# Designing a nanobody against a mycobacterial ABM domain-containing protein

Our target is an ABM domain-containing protein from Mycobacteriaceae: MAITVLLELRFKPESVAAARELFGRALQDTRNFEGNLVTDVIIDEADEAHWIIYERWDSVEHDEAYRAFRAAEGRLVDLPALLAEPAVKTRYLDSDV

Our starting nanobody, numbered sequentially and not by an antibody scheme, is: QVQLQESGGGLVQAGGSLRLSCAASAASFSTYIMGWYRQAPGKERAAAAAAGPSGVTNAADSVKGRFTISRDNAKNTVYLQMNSLKPEDTAVYYCAAMRDSDIVWSYWGQGTQVTVSS

The two are predicted to dock like this:
């Protein structure tokens, strides 16, 4: 069952350019990862340092495999230093409403 | 609030095997992403393997096929089975944990030394 993941990121203001470079490269892996259906960067109109990464995955298992990749081989070692606050990842189910 | 304790390190000959264990003191251990990292002399700490809450795993290319991470949620323990060991695998091995909703490792063990002689 396909799912949606929102990754909320709040960067230090001085780190936005570095974040664009990091994610520009990193999201190539994400978009090519098995089961990724969509990956979009959505930026707060009022705050360029506040991003949502909108992702759709074919299943919870595909999302978990991607996160395991980012926990090991695909680790983004430079990402934590760019954040002003801890990132938040939330998984959502589709609704018939 | 999570403490991690590695064990099983030691001296082993090249081509040999070793199994590391990491005991975790955590309520809700089954909800954490668990990982093994290593730091060789003069190098940066690097990921070796990770296991998600449901047991999906990933390993760094340098160890893929030789190292296997596993977890026993009933015992709050994660393991690293290391086979076909090479001198370049000599490092201090660290257990790490983070919540599934996090992208930064929140908890680290003190490390266990693995030395592979030729």
């Amino acid at each position: 069952m396909a799912i949606t993941v929102l990754l909320e990121l709040r960067f230090k203001p001085e780190s936005v350019a570095a974040a664009r470079e990091l994610f520009g490269r990193a999201l190539q892996d994400t978009r090519n990862f098995e089961g990724n259906l969509v990956t979009d960067v959505i930026i707060d109109e009022a705050d360029e340092a506040h991003w949502i990464i909108y992702e759709r995955w074919d299943s919870v298992e595909h999302d978990e495999a991607y996160r395991a990749f980012r926990a090991a081989e695909g680790r983004l070692v430079d990402l934590p230093a760019l954040l002003a606050e801890p990132a938040v990842k939330t998984r959502y189910l589709d609704s018939d409403v | 609030q999570v403490q991690l304790q590695e064990s099983g390190g030691g001296l082993v000959q090249a081509g040999g095997s070793l199994r590391l264990s990491c005991a975790a003191s955590a309520a809700s251990f089954s909800t954490y992403i668990m990982g093994w990292y290593r730091q060789a002399p003069g190098k940066e700490r690097a990921a070796a393997a990770a296991a998600g809450p449901s047991g999906v795993t990933n390993a760094a290319d340098s160890v893929k096929g030789r190292f296997t991470i596993s977890r026993d949620n009933a015992k709050n323990t994660v393991y690293l089975q290391m086979n076909s060991l090479k001198p370049e695998d000599t490092a201090v091995y660290y257990c790490a944990a983070m919540r599934d909703s996090d992208i930064v490792w929140s908890y680290w063990g003190q490390g266990t030394q693995v030395t592979v002689s030729s």

Every structure and binding outcome here is a computed prediction, with no experiment behind it.

Design 1. G52A is predicted to improve binding. Position 52 lies in the binder's CDR2, where glycine makes no lasting contact with the target. Alanine adds a methyl group that rests against E64, in a target helix. Glutamate is charged at its tip, but its stem offers a nonpolar surface, and the methyl probably benefits from covering it. We keep A52, and this design becomes the parent sequence, the best so far and the one we build on.

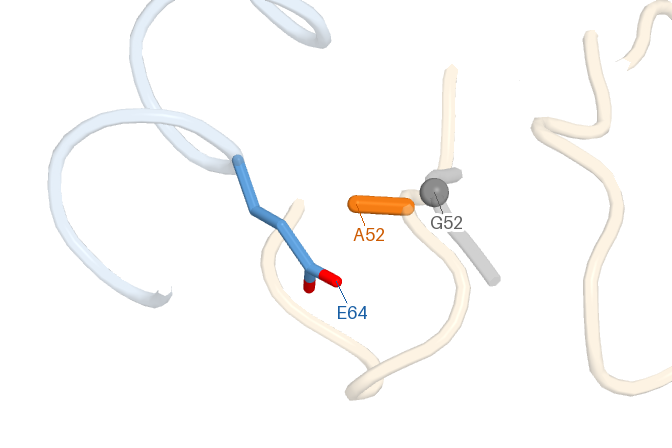
G52A beside target E64, with the old side chain in gray, the new one in orange and the target in blue. The close-ups each come from a single predicted structure, whose polar contacts are dashed; some don't hold up in repeat predictions, and the text doesn't count them.

Design 2. Compared with the parent sequence, W105F is predicted to make the nanobody a better binder. Both rings at this CDR3 position lie against target A71, so the differences show up elsewhere. The binder's Y37 now leans on target R75, and its P53 and V56 reach target E64, while its I103 gives up a backbone hydrogen bond to R75. The smaller ring may let the surrounding residues settle closer to the target. F105 joins the parent sequence.

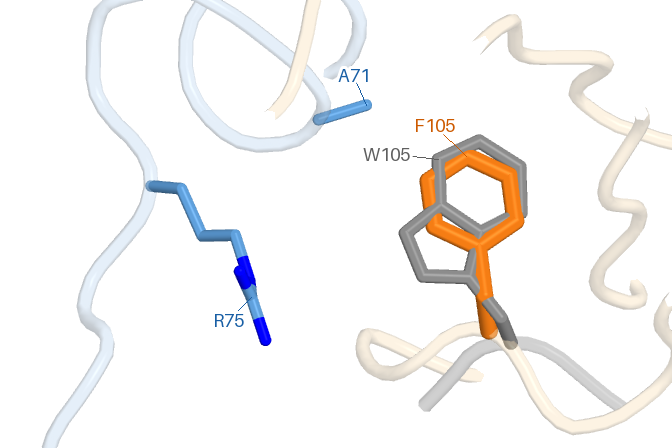
W105F, shown with target A71 and R75.

Design 3. For V56N, the predicted outcome is a loss in target engagement. In CDR2, valine touches both E64 and A65 of the target helix, whereas asparagine holds on to A65 alone. An amide is costly to take out of water unless it finds a hydrogen-bond partner, and it finds none on the target here. That may be why the nonpolar valine does better, and we retain it.

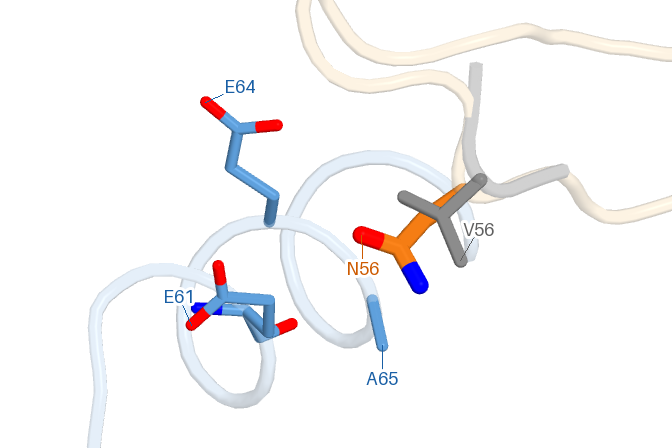
V56N, shown with target E61, E64 and A65.

Design 4. With D100E+I103T, the modelled interaction is undermined. Both replacements are in CDR3. The binder's D100, which pairs with target K89 and R91 in the starting model, only grazes K89 in the current parent sequence. The longer glutamate forms a salt bridge with R91, but it also presses against target E64, bringing like charges together. At 103, isoleucine contacts target L7 and A87, while the smaller, more polar threonine keeps only A87. The binder's V56 also loses E64. Repulsion and lost hydrophobic contact are both plausible causes, and we cannot separate them. Neither replacement is kept.

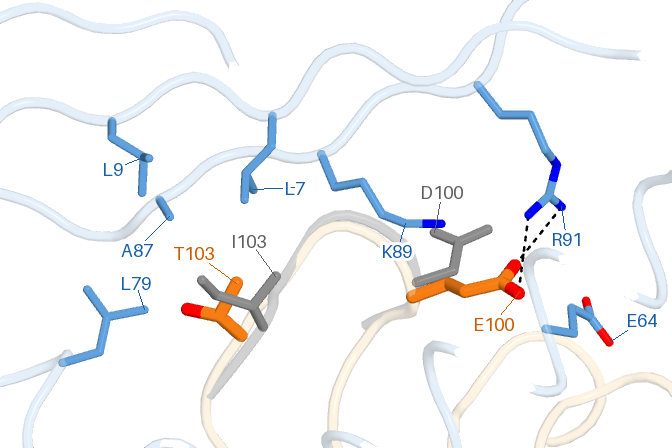
D100E+I103T, shown with target L7, L9, E64, L79, A87, K89 and R91.

Design 5. In the S101T variant, the predicted interaction with the target is essentially preserved. This CDR3 residue hydrogen-bonds to K89, in a target strand, from backbone to backbone, and threonine does so just as serine does. The backbone of the binder's R45 also gains a hydrogen bond to target R75, without a clear overall benefit. The extra methyl seems easy to accommodate, but the parent sequence keeps S101.

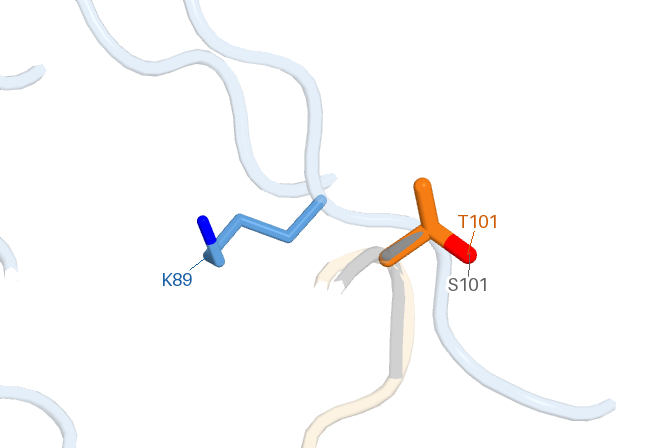
S101T, shown with target K89.

Design 6. We change the binder by S54N, and what follows in the prediction is impaired binding. Serine at this CDR2 position hydrogen-bonds to target E64 through both its backbone and its side chain. Asparagine maintains those bonds and adds some close contact with E64, so the contacts alone do not explain the loss. Perhaps the larger side chain fits less comfortably. We stay with serine.

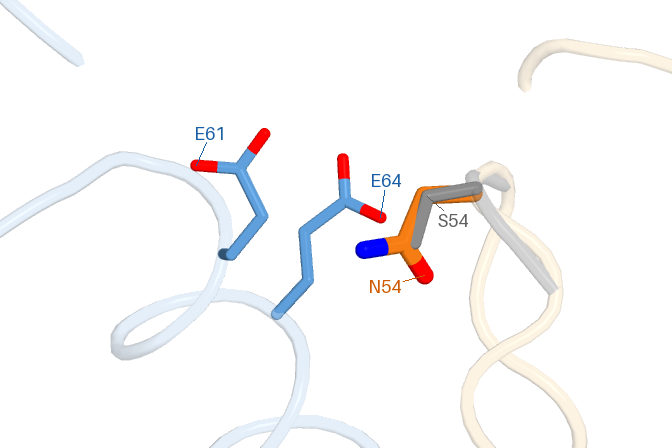
S54N, shown with target E61 and E64.

Design 7. S101I is predicted to weaken binding greatly. The backbone bond to target K89 survives, and isoleucine finds no new partner. Further along CDR3, however, the binder's V104 comes away from target P80. Branching near the backbone is unlikely to be the whole problem, since threonine branches there too. A bulkier, wholly nonpolar side chain may shift the way the loop sits. The replacement is dropped.

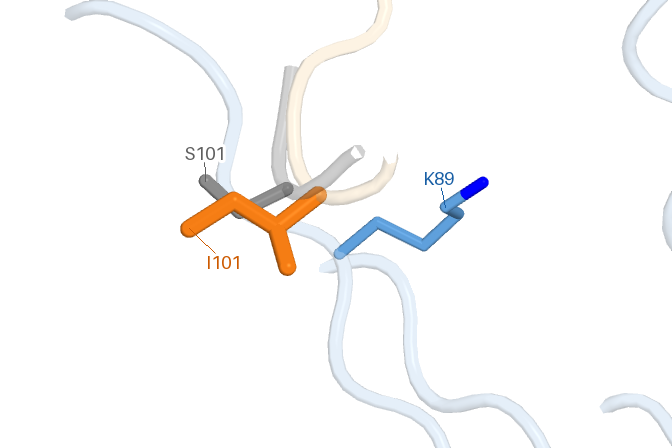
S101I, shown with target K89.

Design 8. Relative to the parent sequence, T57I is expected to leave us with a poorer binder. Threonine and isoleucine at this CDR2 position both just brush target A68, so the added hydrophobic bulk buys no new contact. Next door, the binder's V56 loses its contact with target E64. A small disturbance of CDR2 is possible, although the contacts say little more. T57 stays.

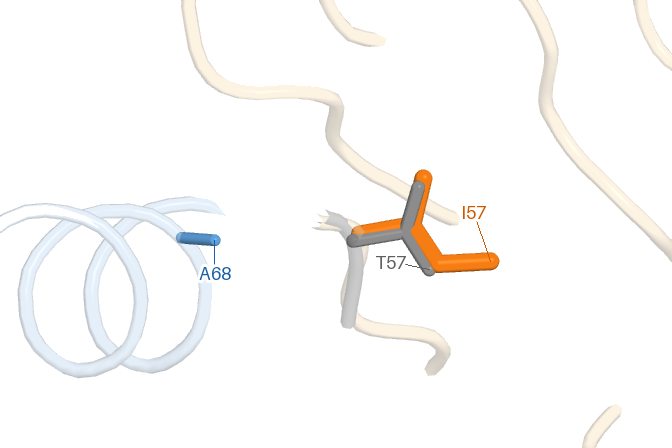
T57I, shown with target A68.

Design 9. The computed result of S54I is a loss in engagement of the target. Isoleucine lies against target E61 and E64 and keeps the backbone hydrogen bond to E64, but it has no hydroxyl to supply the side-chain bond. Putting a nonpolar group beside acidic residues in exchange for that bond looks like a poor trade. Since asparagine keeps the bond and also does worse, serine's small size probably matters too. We keep S54.

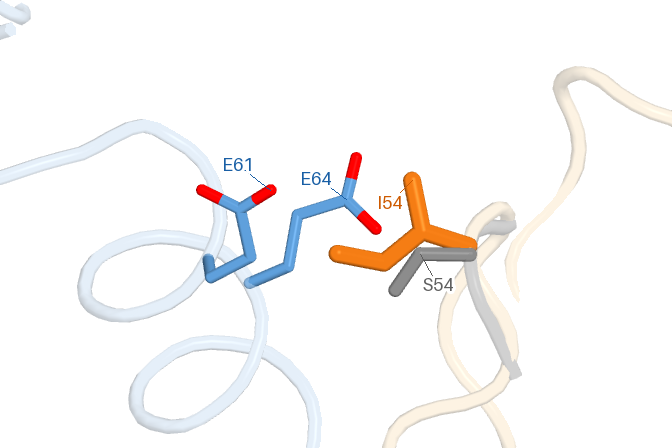
S54I, shown with target E61 and E64.

Design 10. F105L undermines the predicted interaction. The binder's phenylalanine sits against target A71, whereas leucine leaves A71 and contacts target R75. The binder's I33 picks up a contact with target R67, but the design still falls behind. Taken with the tryptophan we started from, this suggests a matter of fit: a single flat ring covers the small alanine well, without the bulk of an indole. F105 remains.

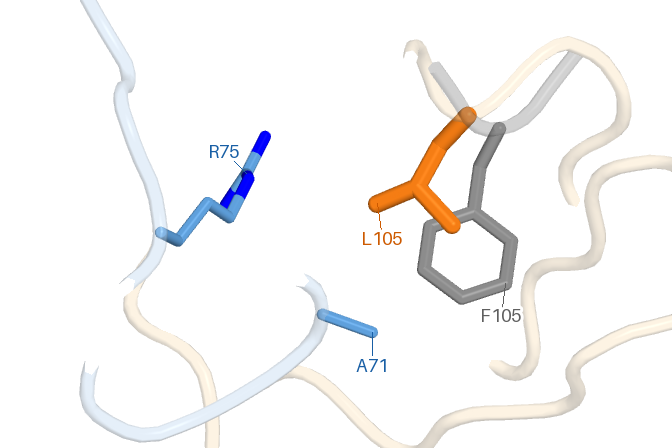
F105L, shown with target A71 and R75.

Design 11. In the I33Y+D100P variant, the modelled interaction with the target is strengthened. In CDR1, isoleucine only skims target R67 and A71, while tyrosine lies against E64 and R67. A broad aromatic ring is well suited to the long stems of such charged residues. In CDR3, proline has as little contact with target K89 as aspartate does, but it removes a negative charge and may stiffen the loop. The binder's M98 and I103 now also reach R67. The replacements arrive together, so we cannot credit either alone, and both enter the parent sequence.

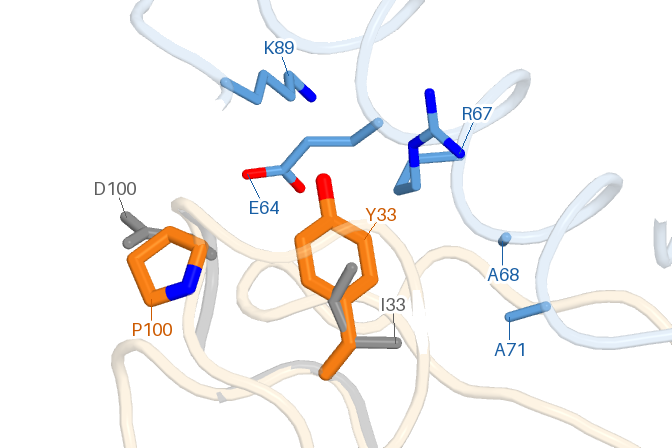
I33Y+D100P, shown with target E64, R67, A68, A71 and K89.

Design 12. We introduce S101P, and the prediction is a severe impairment of binding. Proline touches target V88 and retains the backbone bond to K89, presumably through its carbonyl, since it has no amide hydrogen to donate. But the binder's M98 loses target R67, and its V104 loses target P80, as it does with isoleucine at 101. Consecutive prolines at 100 and 101 may hold CDR3 in a less suitable shape. Serine stays.

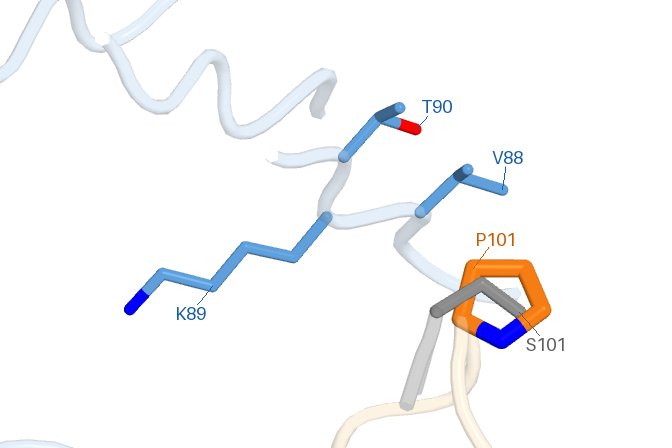
S101P, shown with target V88, K89 and T90.

Design 13. N58M is predicted to weaken binding sharply. From CDR2, asparagine nestles against target A68, F69 and A72 and hydrogen-bonds to the backbone of E73. Methionine keeps A68 and F69, but it loses A72 and cannot replace the hydrogen bond. The losses extend further: the binder's Y37, A50 and D61 give up close contact with target R75, A71 and E73, respectively. The amide appears to anchor this whole region, where the target helix runs into a loop. We retain N58.

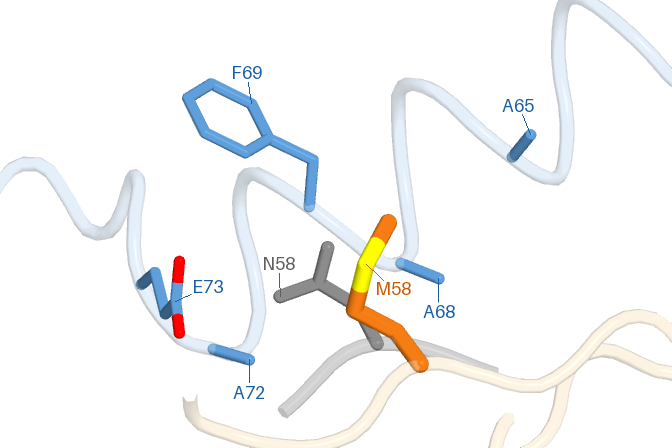
N58M, shown with target A65, A68, F69, A72 and E73.

Design 14. Set against the parent sequence, S101Q leaves predicted binding about the same. Glutamine keeps the backbone bond to target K89, and the other contacts hold. Size alone therefore seems not to be the limit here. Polar serine, threonine and glutamine are all tolerated, perhaps because they can stay hydrated without disturbing the loop, while nonpolar isoleucine and proline are not. With no clear gain, we keep S101.

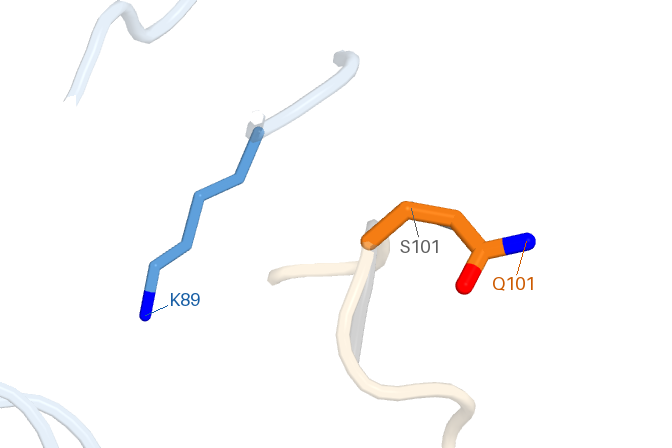
S101Q, shown with target K89.

Design 15. For S54W, the predicted outcome is a large loss in target engagement. The parent sequence has serine hydrogen-bonded to target E64, but with tryptophan the binder cannot be placed reliably, so we have no new contacts to interpret. Every replacement we have seen here is larger than serine and fares worse, which suggests that there is little room. Tryptophan is discarded.

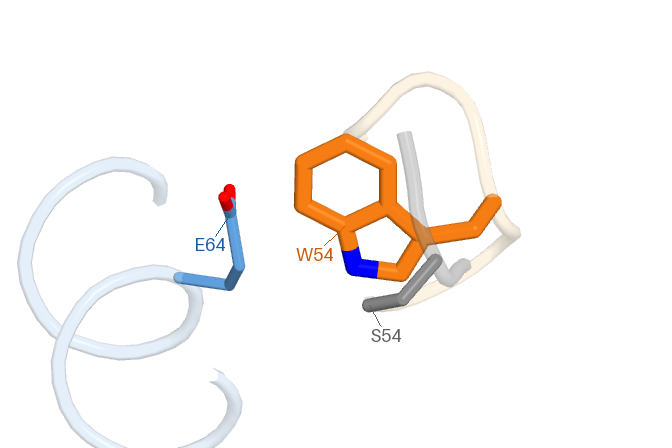
S54W, shown with target E64.

Design 16. With P53Y+V56I, the modelled interaction is badly undermined. Locally, both CDR2 replacements gain contacts. Proline simply rests on target E64, while tyrosine also hydrogen-bonds to E64 and R91. Valine by now touches only target A65, while isoleucine reaches E61 and E64 as well. Yet the binder's A52 loses contact with E64, S54 loses its backbone bond to that residue, and M98 loses target R67. Added bulk or the loss of proline's rigidity may displace the loop, though we cannot say which replacement is responsible. Neither is kept.

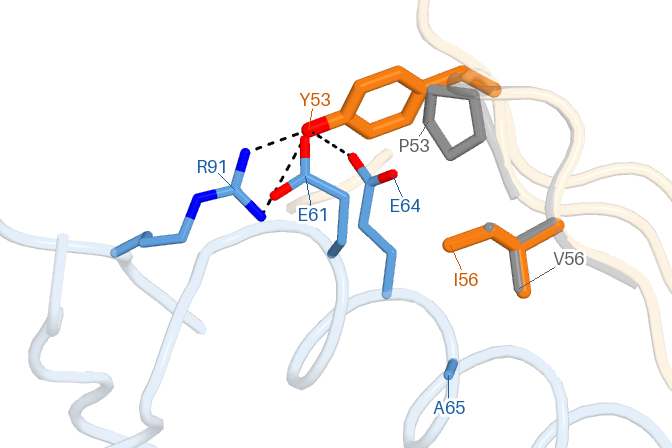
P53Y+V56I, shown with target E61, E64, A65 and R91.

The best overall is design 11, which carries I33Y+G52A+D100P+W105F. It is predicted to bind far better than the starting nanobody, and its interface is modelled with confidence.

Its sequence is: QVQLQESGGGLVQAGGSLRLSCAASAASFSTYYMGWYRQAPGKERAAAAAAAPSGVTNAADSVKGRFTISRDNAKNTVYLQMNSLKPEDTAVYYCAAMRPSDIVFSYWGQGTQVTVSS

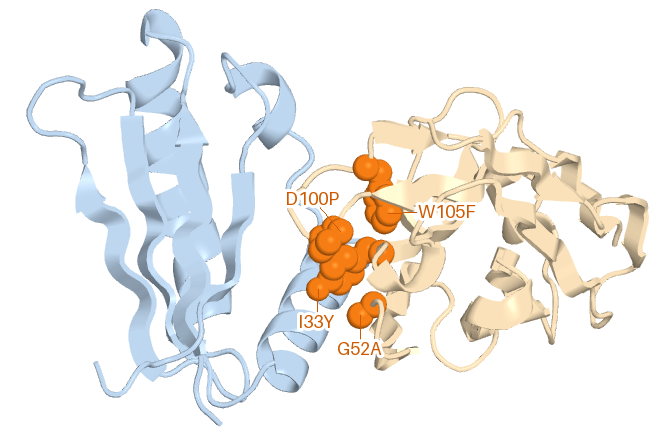
The final complex, with the target in pale blue, the binder in pale orange and the side chains that differ from the start as orange spheres.

So what does this target want from a binder? Around target E64 and A65, the predictions favor a compact CDR2: alanine at 52, a small hydrogen-bonding serine at 54 and a nonpolar valine at 56, with P53 and T57 left in place. They favor tyrosine at 33, against target E64 and R67, together with proline at 100, although we know these only as a pair. Where the helix ends, they favor asparagine at 58, bonded to the backbone of target E73, and phenylalanine at 105, over target A71. Binder framework residues Y37, R45, A47 and D61 add contacts in this region.

In CDR3, the preferred model has a polar residue at 101 pairing its backbone with target K89, hydrophobic I103 reaching target L7 and A87, and V104 against target P80. The predictions argue against enlarging 54, putting isoleucine or proline at 101, giving up the amide at 58, and making the combined replacements D100E+I103T or P53Y+V56I. Above all, they favor new contacts that leave the existing anchors in place, since a side chain can gain contacts while the design as a whole gets worse.